Student: The target is bacterial glycine cleavage system H protein: MMIDPDARYLKTHEWAKKDGNLIAVGLTAYAIEQLGDIVYLELPEVGRTLKQGDMFGVVESVKSASDMYAPVSGTVVQANAAACDNPDSLKQDPYGAGWLIKIDPSDIAELDGLMDAEAYRKFLETEA

The starting antibody Fv, numbered sequentially along each chain, is: VH: EVTLKESGPALVKPTQTLTLTCTFSGFSKPFEFLRAGWIRQPPGKALEWLANIRSMNRKSYNPSLKNRLTISKDTSKNQVVLTMTNMDPVDTATYYCARLKKLRIDVWGQGTMVTVSS VL: DIQMTQSPSSLSASVGDRVTITCLASEDIKDFLAWYQQKPGKAPKLLIYAADNLESGVPSRFSGSGSGTDYTLTISSLQPEDFATYYCQQLYSKTLTFGGGTKVEIK

Co-folded model of the target and the binder:
Amino acid sequence: MMIDPDARYLKTHEWAKKDGNLIAVGLTAYAIEQLGDIVYLELPEVGRTLKQGDMFGVVESVKSASDMYAPVSGTVVQANAAACDNPDSLKQDPYGAGWLIKIDPSDIAELDGLMDAEAYRKFLETEA
Amino acid sequence: EVTLKESGPALVKPTQTLTLTCTFSGFSKPFEFLRAGWIRQPPGKALEWLANIRSMNRKSYNPSLKNRLTISKDTSKNQVVLTMTNMDPVDTATYYCARLKKLRIDVWGQGTMVTVSS
Amino acid sequence: DIQMTQSPSSLSASVGDRVTITCLASEDIKDFLAWYQQKPGKAPKLLIYAADNLESGVPSRFSGSGSGTDYTLTISSLQPEDFATYYCQQLYSKTLTFGGGTKVEIK
């Protein structure tokens, strides 16, 4: 299972990485595998203010839809519109080209409270 | 439970502009993530899709209606608005608003009948 | 624009009959097809999505099949409450289209 050593993780299977002064956010390789055939993404408008743990979007697969949650507080400054139209591409590069939003963080210290790659790997071992 | 309610005039004269409003209630997710659309059905006839509005304010319209349609979203009022210009008696129909998913329409309003007559 | 040709336009059947309704798309719609039931004076009700997935709460006598351009709704044993008009809809393109409908009437 591919896990990016430079990312931080939520139990809901979102990742967050520094991208210059911004935080890039996406779905983990595990989440993408569990969802199967992703058919659509609902992403927020640029300018949306989020608090850590807020829902920022929805991922739809053939059989289900799942909410996606913000790893850190801040303002959405980019949303990956191309991923909304071609979500299958997320499988190719989950932690790079598969980013969904970029946040201008209001409290960068929140990133330190998230699971690192090793903690996330251990968490996945307990997942049913 | 999500519910949708259409509101607007029951009678419109030819050439006038129709404005219909769909009010969403009972949703737990932020309104900006709810996709919405409009479908109409002339009496005794088939369903016809008119327009939808999606995330990031993206819109699609039925091409046969020659740019007579405008769809918009008012997040402060939890409303989706359809305008249709230059109404004609052939546009007499029941107008439904709907919540869309990529693979289906999962919630329909009860519909509002609009009659176009002199 | 993707044309949806639904057949038959109407049919008569008895309670207990197996009923088959077809939709033909003008191009491959990749299983992005839904089926709806509509009774007079009511909004449509979703039955099947993604060609063959039964919506929660819909009786198992309803099933969907097909792929590519050819899709089928089957009612395995028609019940009195199934006399209605049925519509298919493609959701593959950004311009959604419905079939012309199939009215299922009591024989």

None of these binders has been made or assayed, so every structure and binding effect is a prediction. What does heavy Pro30Val, in CDR-H1, do in the first round?

Tutor: It is computed to be unfavorable. Heavy Pro30 rests against target Met55, but the valine variant has no reliable pose, so its contacts are unknown. The proline ring restricts the backbone and may help shape this loop. The starting design remains the current lead.

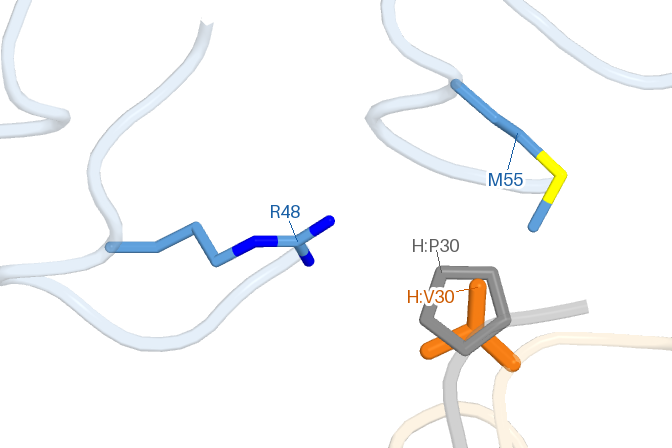
Heavy Pro30Val near target Arg48 and Met55, with the old side chain gray, the new one orange and target residues blue. Only one of the repeated predictions is pictured each time, with dashes for its possible hydrogen bonds; the discussion ignores those that don't recur across predictions.

Student: What about heavy Lys29Arg, one position earlier?

Tutor: Computed binding goes up, and this becomes the current lead. Both side chains lie against target Met55 and Val58 and form a salt bridge with target Asp67, so the contacts alone don't explain the gain. Arginine's flat guanidinium group may pair with the carboxylate in a better geometry.

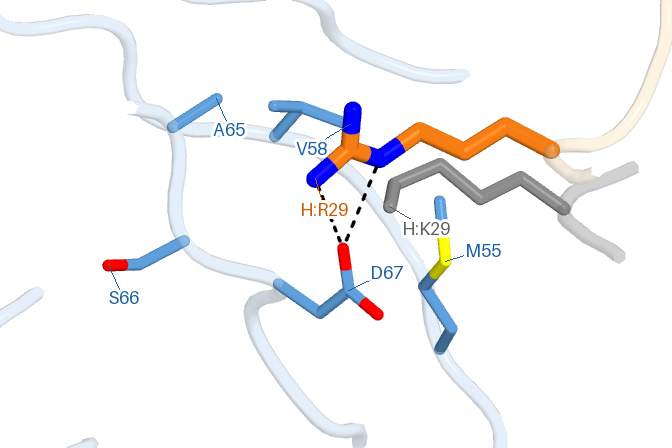
Heavy Lys29Arg with target Met55, Val58, Ala65, Ser66 and Asp67.

Student: How does heavy Pro30Met fare on that background?

Tutor: It scores below the current lead. Methionine still touches target Met55, but nearby heavy Glu32 loses its hydrogen bond to the backbone of target Glu45. As with valine, the cost may come from giving up proline's hold on the loop.

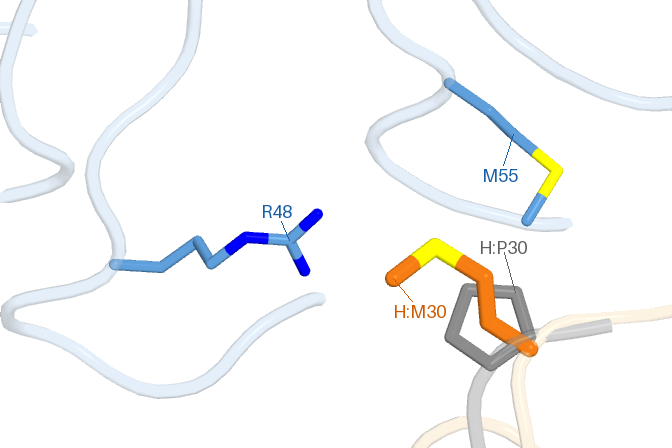
Heavy Pro30Met beside target Arg48 and Met55.

Student: In CDR-H2, what happens with heavy Arg54His?

Tutor: That variant is predicted to bind more weakly. Histidine hydrogen-bonds to target Tyr40 just as arginine does, so no missing contact accounts for it. Histidine is mostly neutral, however, and losing a positive charge could matter against this acidic target. The arginine stays.

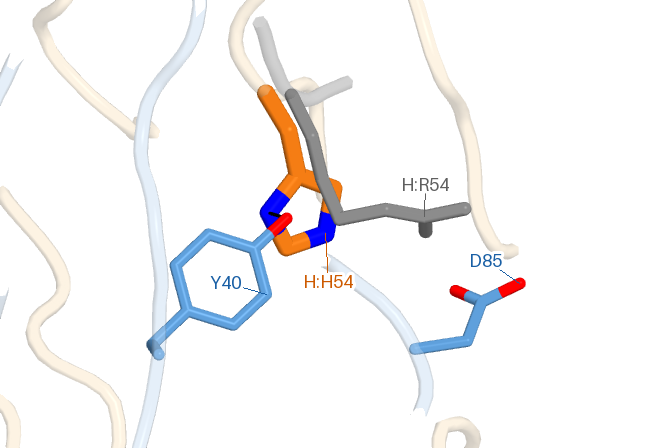
Heavy Arg54His with target Tyr40 and Asp85.

Student: And heavy Ser60Tyr, farther along CDR-H2?

Tutor: Computed binding goes down, so serine is kept. Neither residue makes a lasting contact with the target. Elsewhere, heavy Arg54 gains packing against target Tyr40, which leaves the decline unexplained.

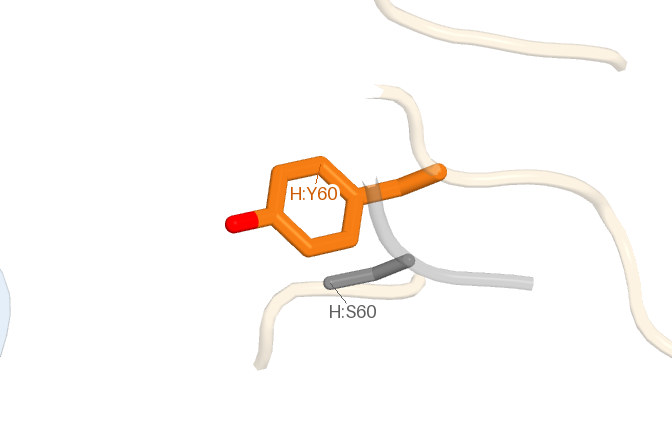
Heavy Ser60Tyr, with no target residue near enough to draw.

Student: What does heavy Leu103Thr do in CDR-H3?

Tutor: It is predicted to stabilize the complex, and joins heavy Arg29 in the current lead. Leucine sits against target Val39 and Val62, whereas the smaller, more polar threonine only grazes those two and target Glu60.

Other loops adjust. Heavy Arg29 gains a hydrogen bond to the backbone of target Ala65, and heavy Phe33 trades target Leu43 for Val58. Heavy Ser55 gives up a hydrogen bond to target Glu42 and makes one from its own backbone to target Tyr40, while heavy Glu32 loses its bond to the backbone of target Glu45. Less bulk here may let the rest of the interface settle better.

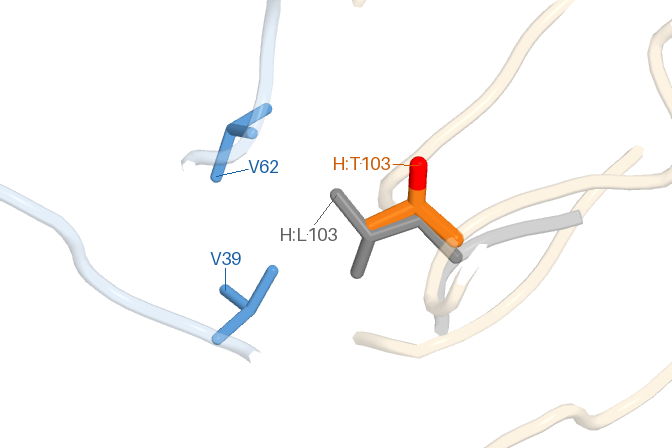
Heavy Leu103Thr beside target Val39 and Val62.

Student: With that threonine in place, how does heavy Pro30Met come out?

Tutor: It scores far below the current lead. Contact with target Met55 survives at this position, but heavy Arg29 loses both its own packing there and its bond to the backbone of target Ala65. Heavy Ser55 switches its hydrogen bond from target Tyr40 back to Glu42, and heavy Phe33 regains target Leu43. Much of the preceding rearrangement is undone, which suggests that proline helps position its neighbors.

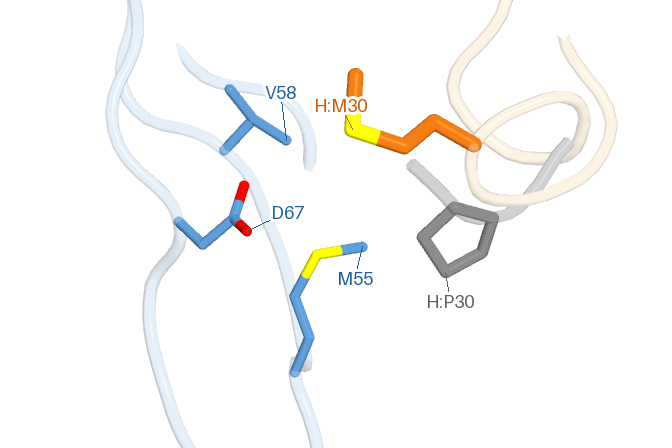
Heavy Pro30Met with target Met55, Val58 and Asp67.

Student: What is the effect of heavy Phe33Gly, also in CDR-H1?

Tutor: The substitution is computed to be unfavorable. The phenyl ring covers target Glu42 and the stretch from Met55 to Val58, while glycine only skims target Met55, Val58 and Asp67. The pose shifts, and heavy Arg29 comes off target Met55 and Val58. New contacts, such as heavy Glu32 against target Met55, apparently cannot replace the ring.

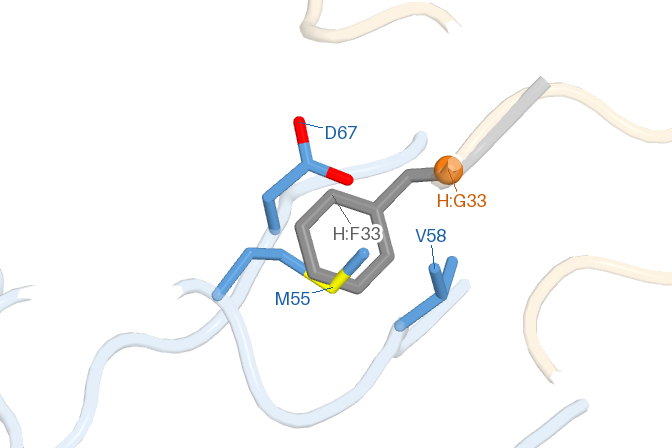
Heavy Phe33Gly, with the old binder laid onto the new pose, near target Met55, Val58 and Asp67.

Student: And heavy Arg29Asn?

Tutor: Computed binding goes down sharply. Asparagine keeps the contact with target Met55 but loses the salt bridge to Asp67, the backbone hydrogen bond to Ala65 and the packing on Val58. Heavy Phe33 also leaves target Val58, and heavy Ser55 leaves target Tyr40. Since lysine and arginine both reach the aspartate, this site seems to call for length and positive charge.

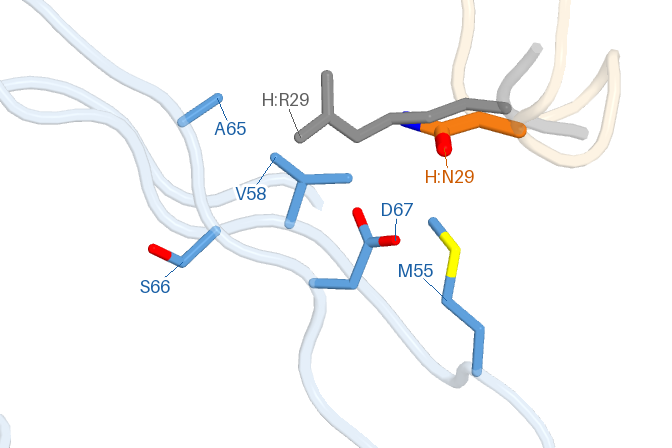
Heavy Arg29Asn with target Met55, Val58, Ala65, Ser66 and Asp67.

Student: How about light Asn53Asp, in CDR-L2?

Tutor: It is predicted to destabilize the complex. Asparagine only brushes target Val62 and Lys63, and aspartate forms a salt bridge with that lysine. Meanwhile, heavy Ser55 loses its hold on target Tyr40 and the Leu41 backbone, bonding to target Glu42 instead. An exposed salt bridge often yields little once its charges shed water, and may not offset those changes.

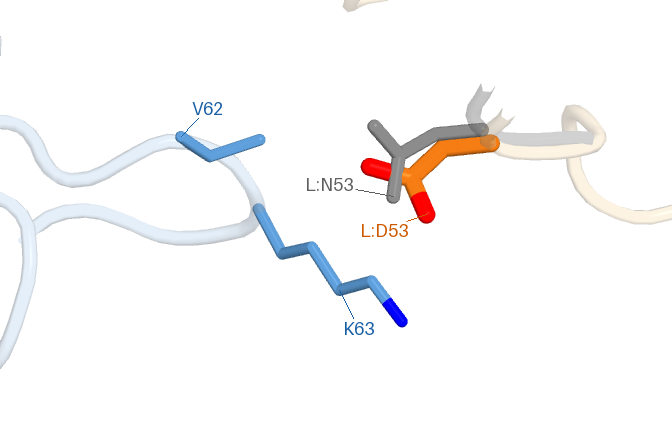
Light Asn53Asp beside target Val62 and Lys63.

Student: What does heavy Phe33Tyr give?

Tutor: A design predicted to bind more weakly. The ring still lies on target Met55, Phe56 and Gly57, and tyrosine adds hydrogen bonds to target Arg48 and the Phe56 backbone. It no longer covers target Glu42 or Val58, though. Heavy Ser55 also loses its bond to the backbone of target Leu41, and heavy Asn57 leaves target Glu45. Accommodating the hydroxyl may pull the ring from its preferred seat.

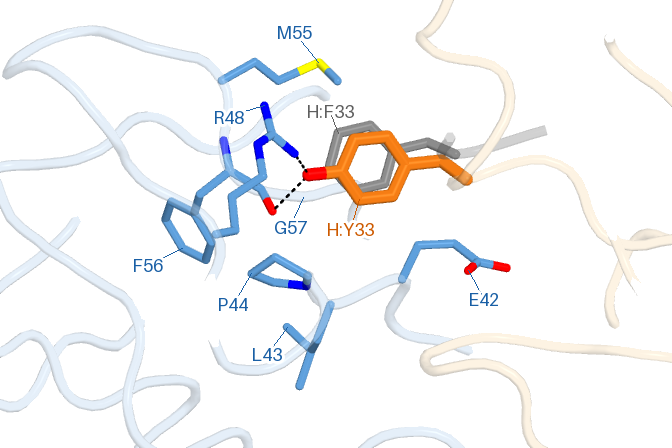
Heavy Phe33Tyr among target Glu42, Leu43, Pro44, Arg48, Met55, Phe56 and Gly57.

Student: Back in CDR-H2, how does heavy Arg58Tyr compare?

Tutor: It scores below the current lead. A salt bridge with target Asp85 gives way to packing against target Ala81. Heavy Arg54 picks up target Tyr40, while heavy Ser55 loses that residue and the backbone of target Leu41. The charge pair seems to suit this acidic helix better than an aromatic contact.

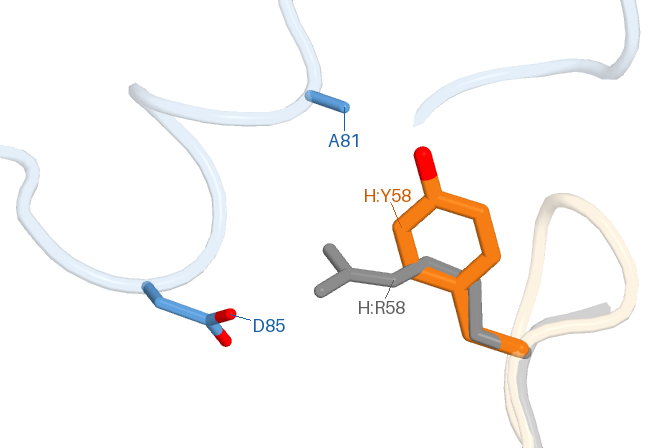
Heavy Arg58Tyr with target Ala81 and Asp85.

Student: And next door, heavy Asn57Tyr?

Tutor: This one is computed to be strongly unfavorable. Asparagine fits against target Glu45, which tyrosine hardly reaches despite its size. Heavy Arg35 loses its salt bridge and packing with target Glu42, and heavy Arg29 loses its bond to target Ala65. Hydrogen bonds appear elsewhere, including from CDR-H3 to the backbone of target Val62 and Lys63, so the ring may be nudging the interface into a poorer arrangement.

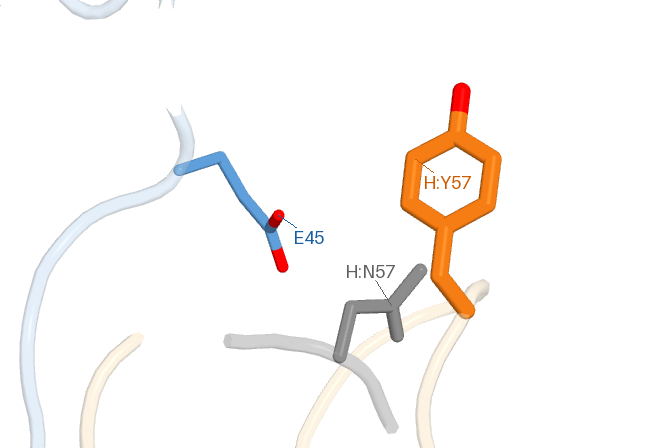
Heavy Asn57Tyr beside target Glu45.

Student: What happens with heavy Lys102Trp, in CDR-H3?

Tutor: It is predicted to bind much more weakly. Lysine lies along target Val39 and Tyr40, and its backbone hydrogen-bonds to target Glu60. The tryptophan variant cannot be placed with confidence, so crowding by the indole and loss of charge are only possible explanations.

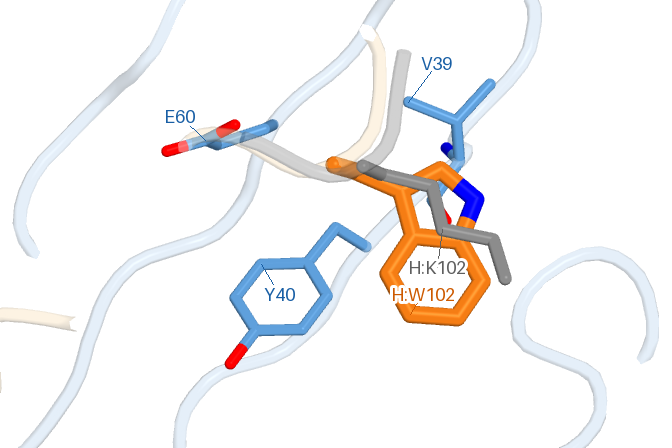
Heavy Lys102Trp with target Val39, Tyr40 and Glu60.

Student: And heavy Met56Trp, in CDR-H2?

Tutor: Computed binding goes down by a large margin. Methionine nestles against target Leu43, Ala79 and Ala81. Tryptophan leaves both alanines, contacts target Leu43, Pro44, Arg48 and Phe56, and bonds to the Leu43 backbone. Heavy Arg58 gains a salt bridge with target Glu42, but heavy Arg29 loses target Val58 and Ala65, and heavy Phe33 loses target Gly57. The rigid ring probably cannot fit where flexible methionine does, and finds room at the expense of CDR-H1.

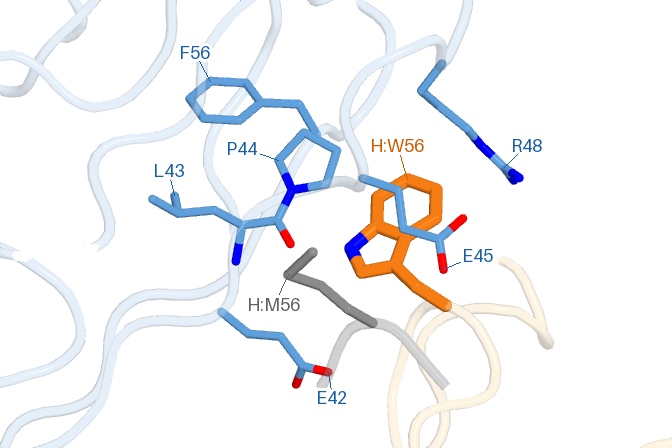
Heavy Met56Trp, with the old binder laid onto the new pose, near target Glu42, Leu43, Pro44, Glu45, Arg48 and Phe56.

Student: Which design is best overall?

Tutor: Heavy Lys29Arg + heavy Leu103Thr, which is predicted to bind far more tightly than the start and has a confidently modelled interface. Its sequence is: VH: EVTLKESGPALVKPTQTLTLTCTFSGFSRPFEFLRAGWIRQPPGKALEWLANIRSMNRKSYNPSLKNRLTISKDTSKNQVVLTMTNMDPVDTATYYCARLKKTRIDVWGQGTMVTVSS VL: DIQMTQSPSSLSASVGDRVTITCLASEDIKDFLAWYQQKPGKAPKLLIYAADNLESGVPSRFSGSGSGTDYTLTISSLQPEDFATYYCQQLYSKTLTFGGGTKVEIK

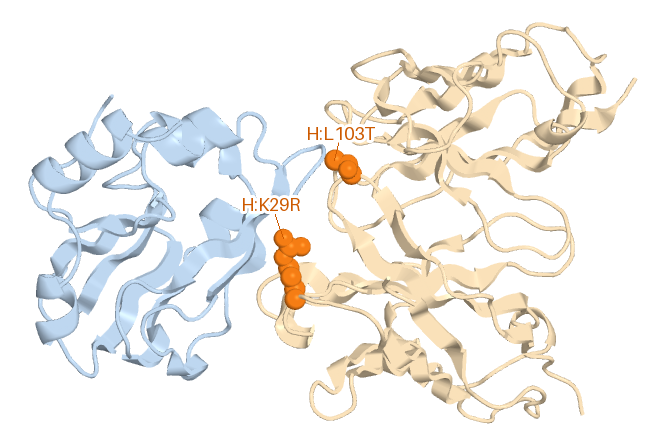
The final complex, with the target pale blue, the binder pale orange, and heavy Arg29 and Thr103 as orange spheres.

Student: So what does this target want from a binder?

Tutor: The predictions favor long, positive side chains facing its acidic residues: heavy Arg29 at target Asp67, heavy Arg35 at target Glu42 and Glu60, and heavy Arg58 at target Asp85. Around target Met55, they favor rigid heavy Pro30 and the plain aromatic ring of heavy Phe33.

In CDR-H2, small heavy Ser55 bonds to target Tyr40 and the nearby backbone, flexible heavy Met56 covers a nonpolar patch, and compact heavy Asn57 meets target Glu45. Heavy Arg35 and Ser55 are never varied, so their roles rest on modelled contacts alone. In CDR-H3, the predictions favor heavy Lys102 along target Val39 and Tyr40, followed by threonine rather than the bulkier leucine.

They argue against large aromatics at heavy positions 56, 57, 58, 60 and 102, against giving up the charge of heavy Arg29, Arg54 or Arg58, and against adding a hydrogen bond or salt bridge that disturbs the contacts already in place.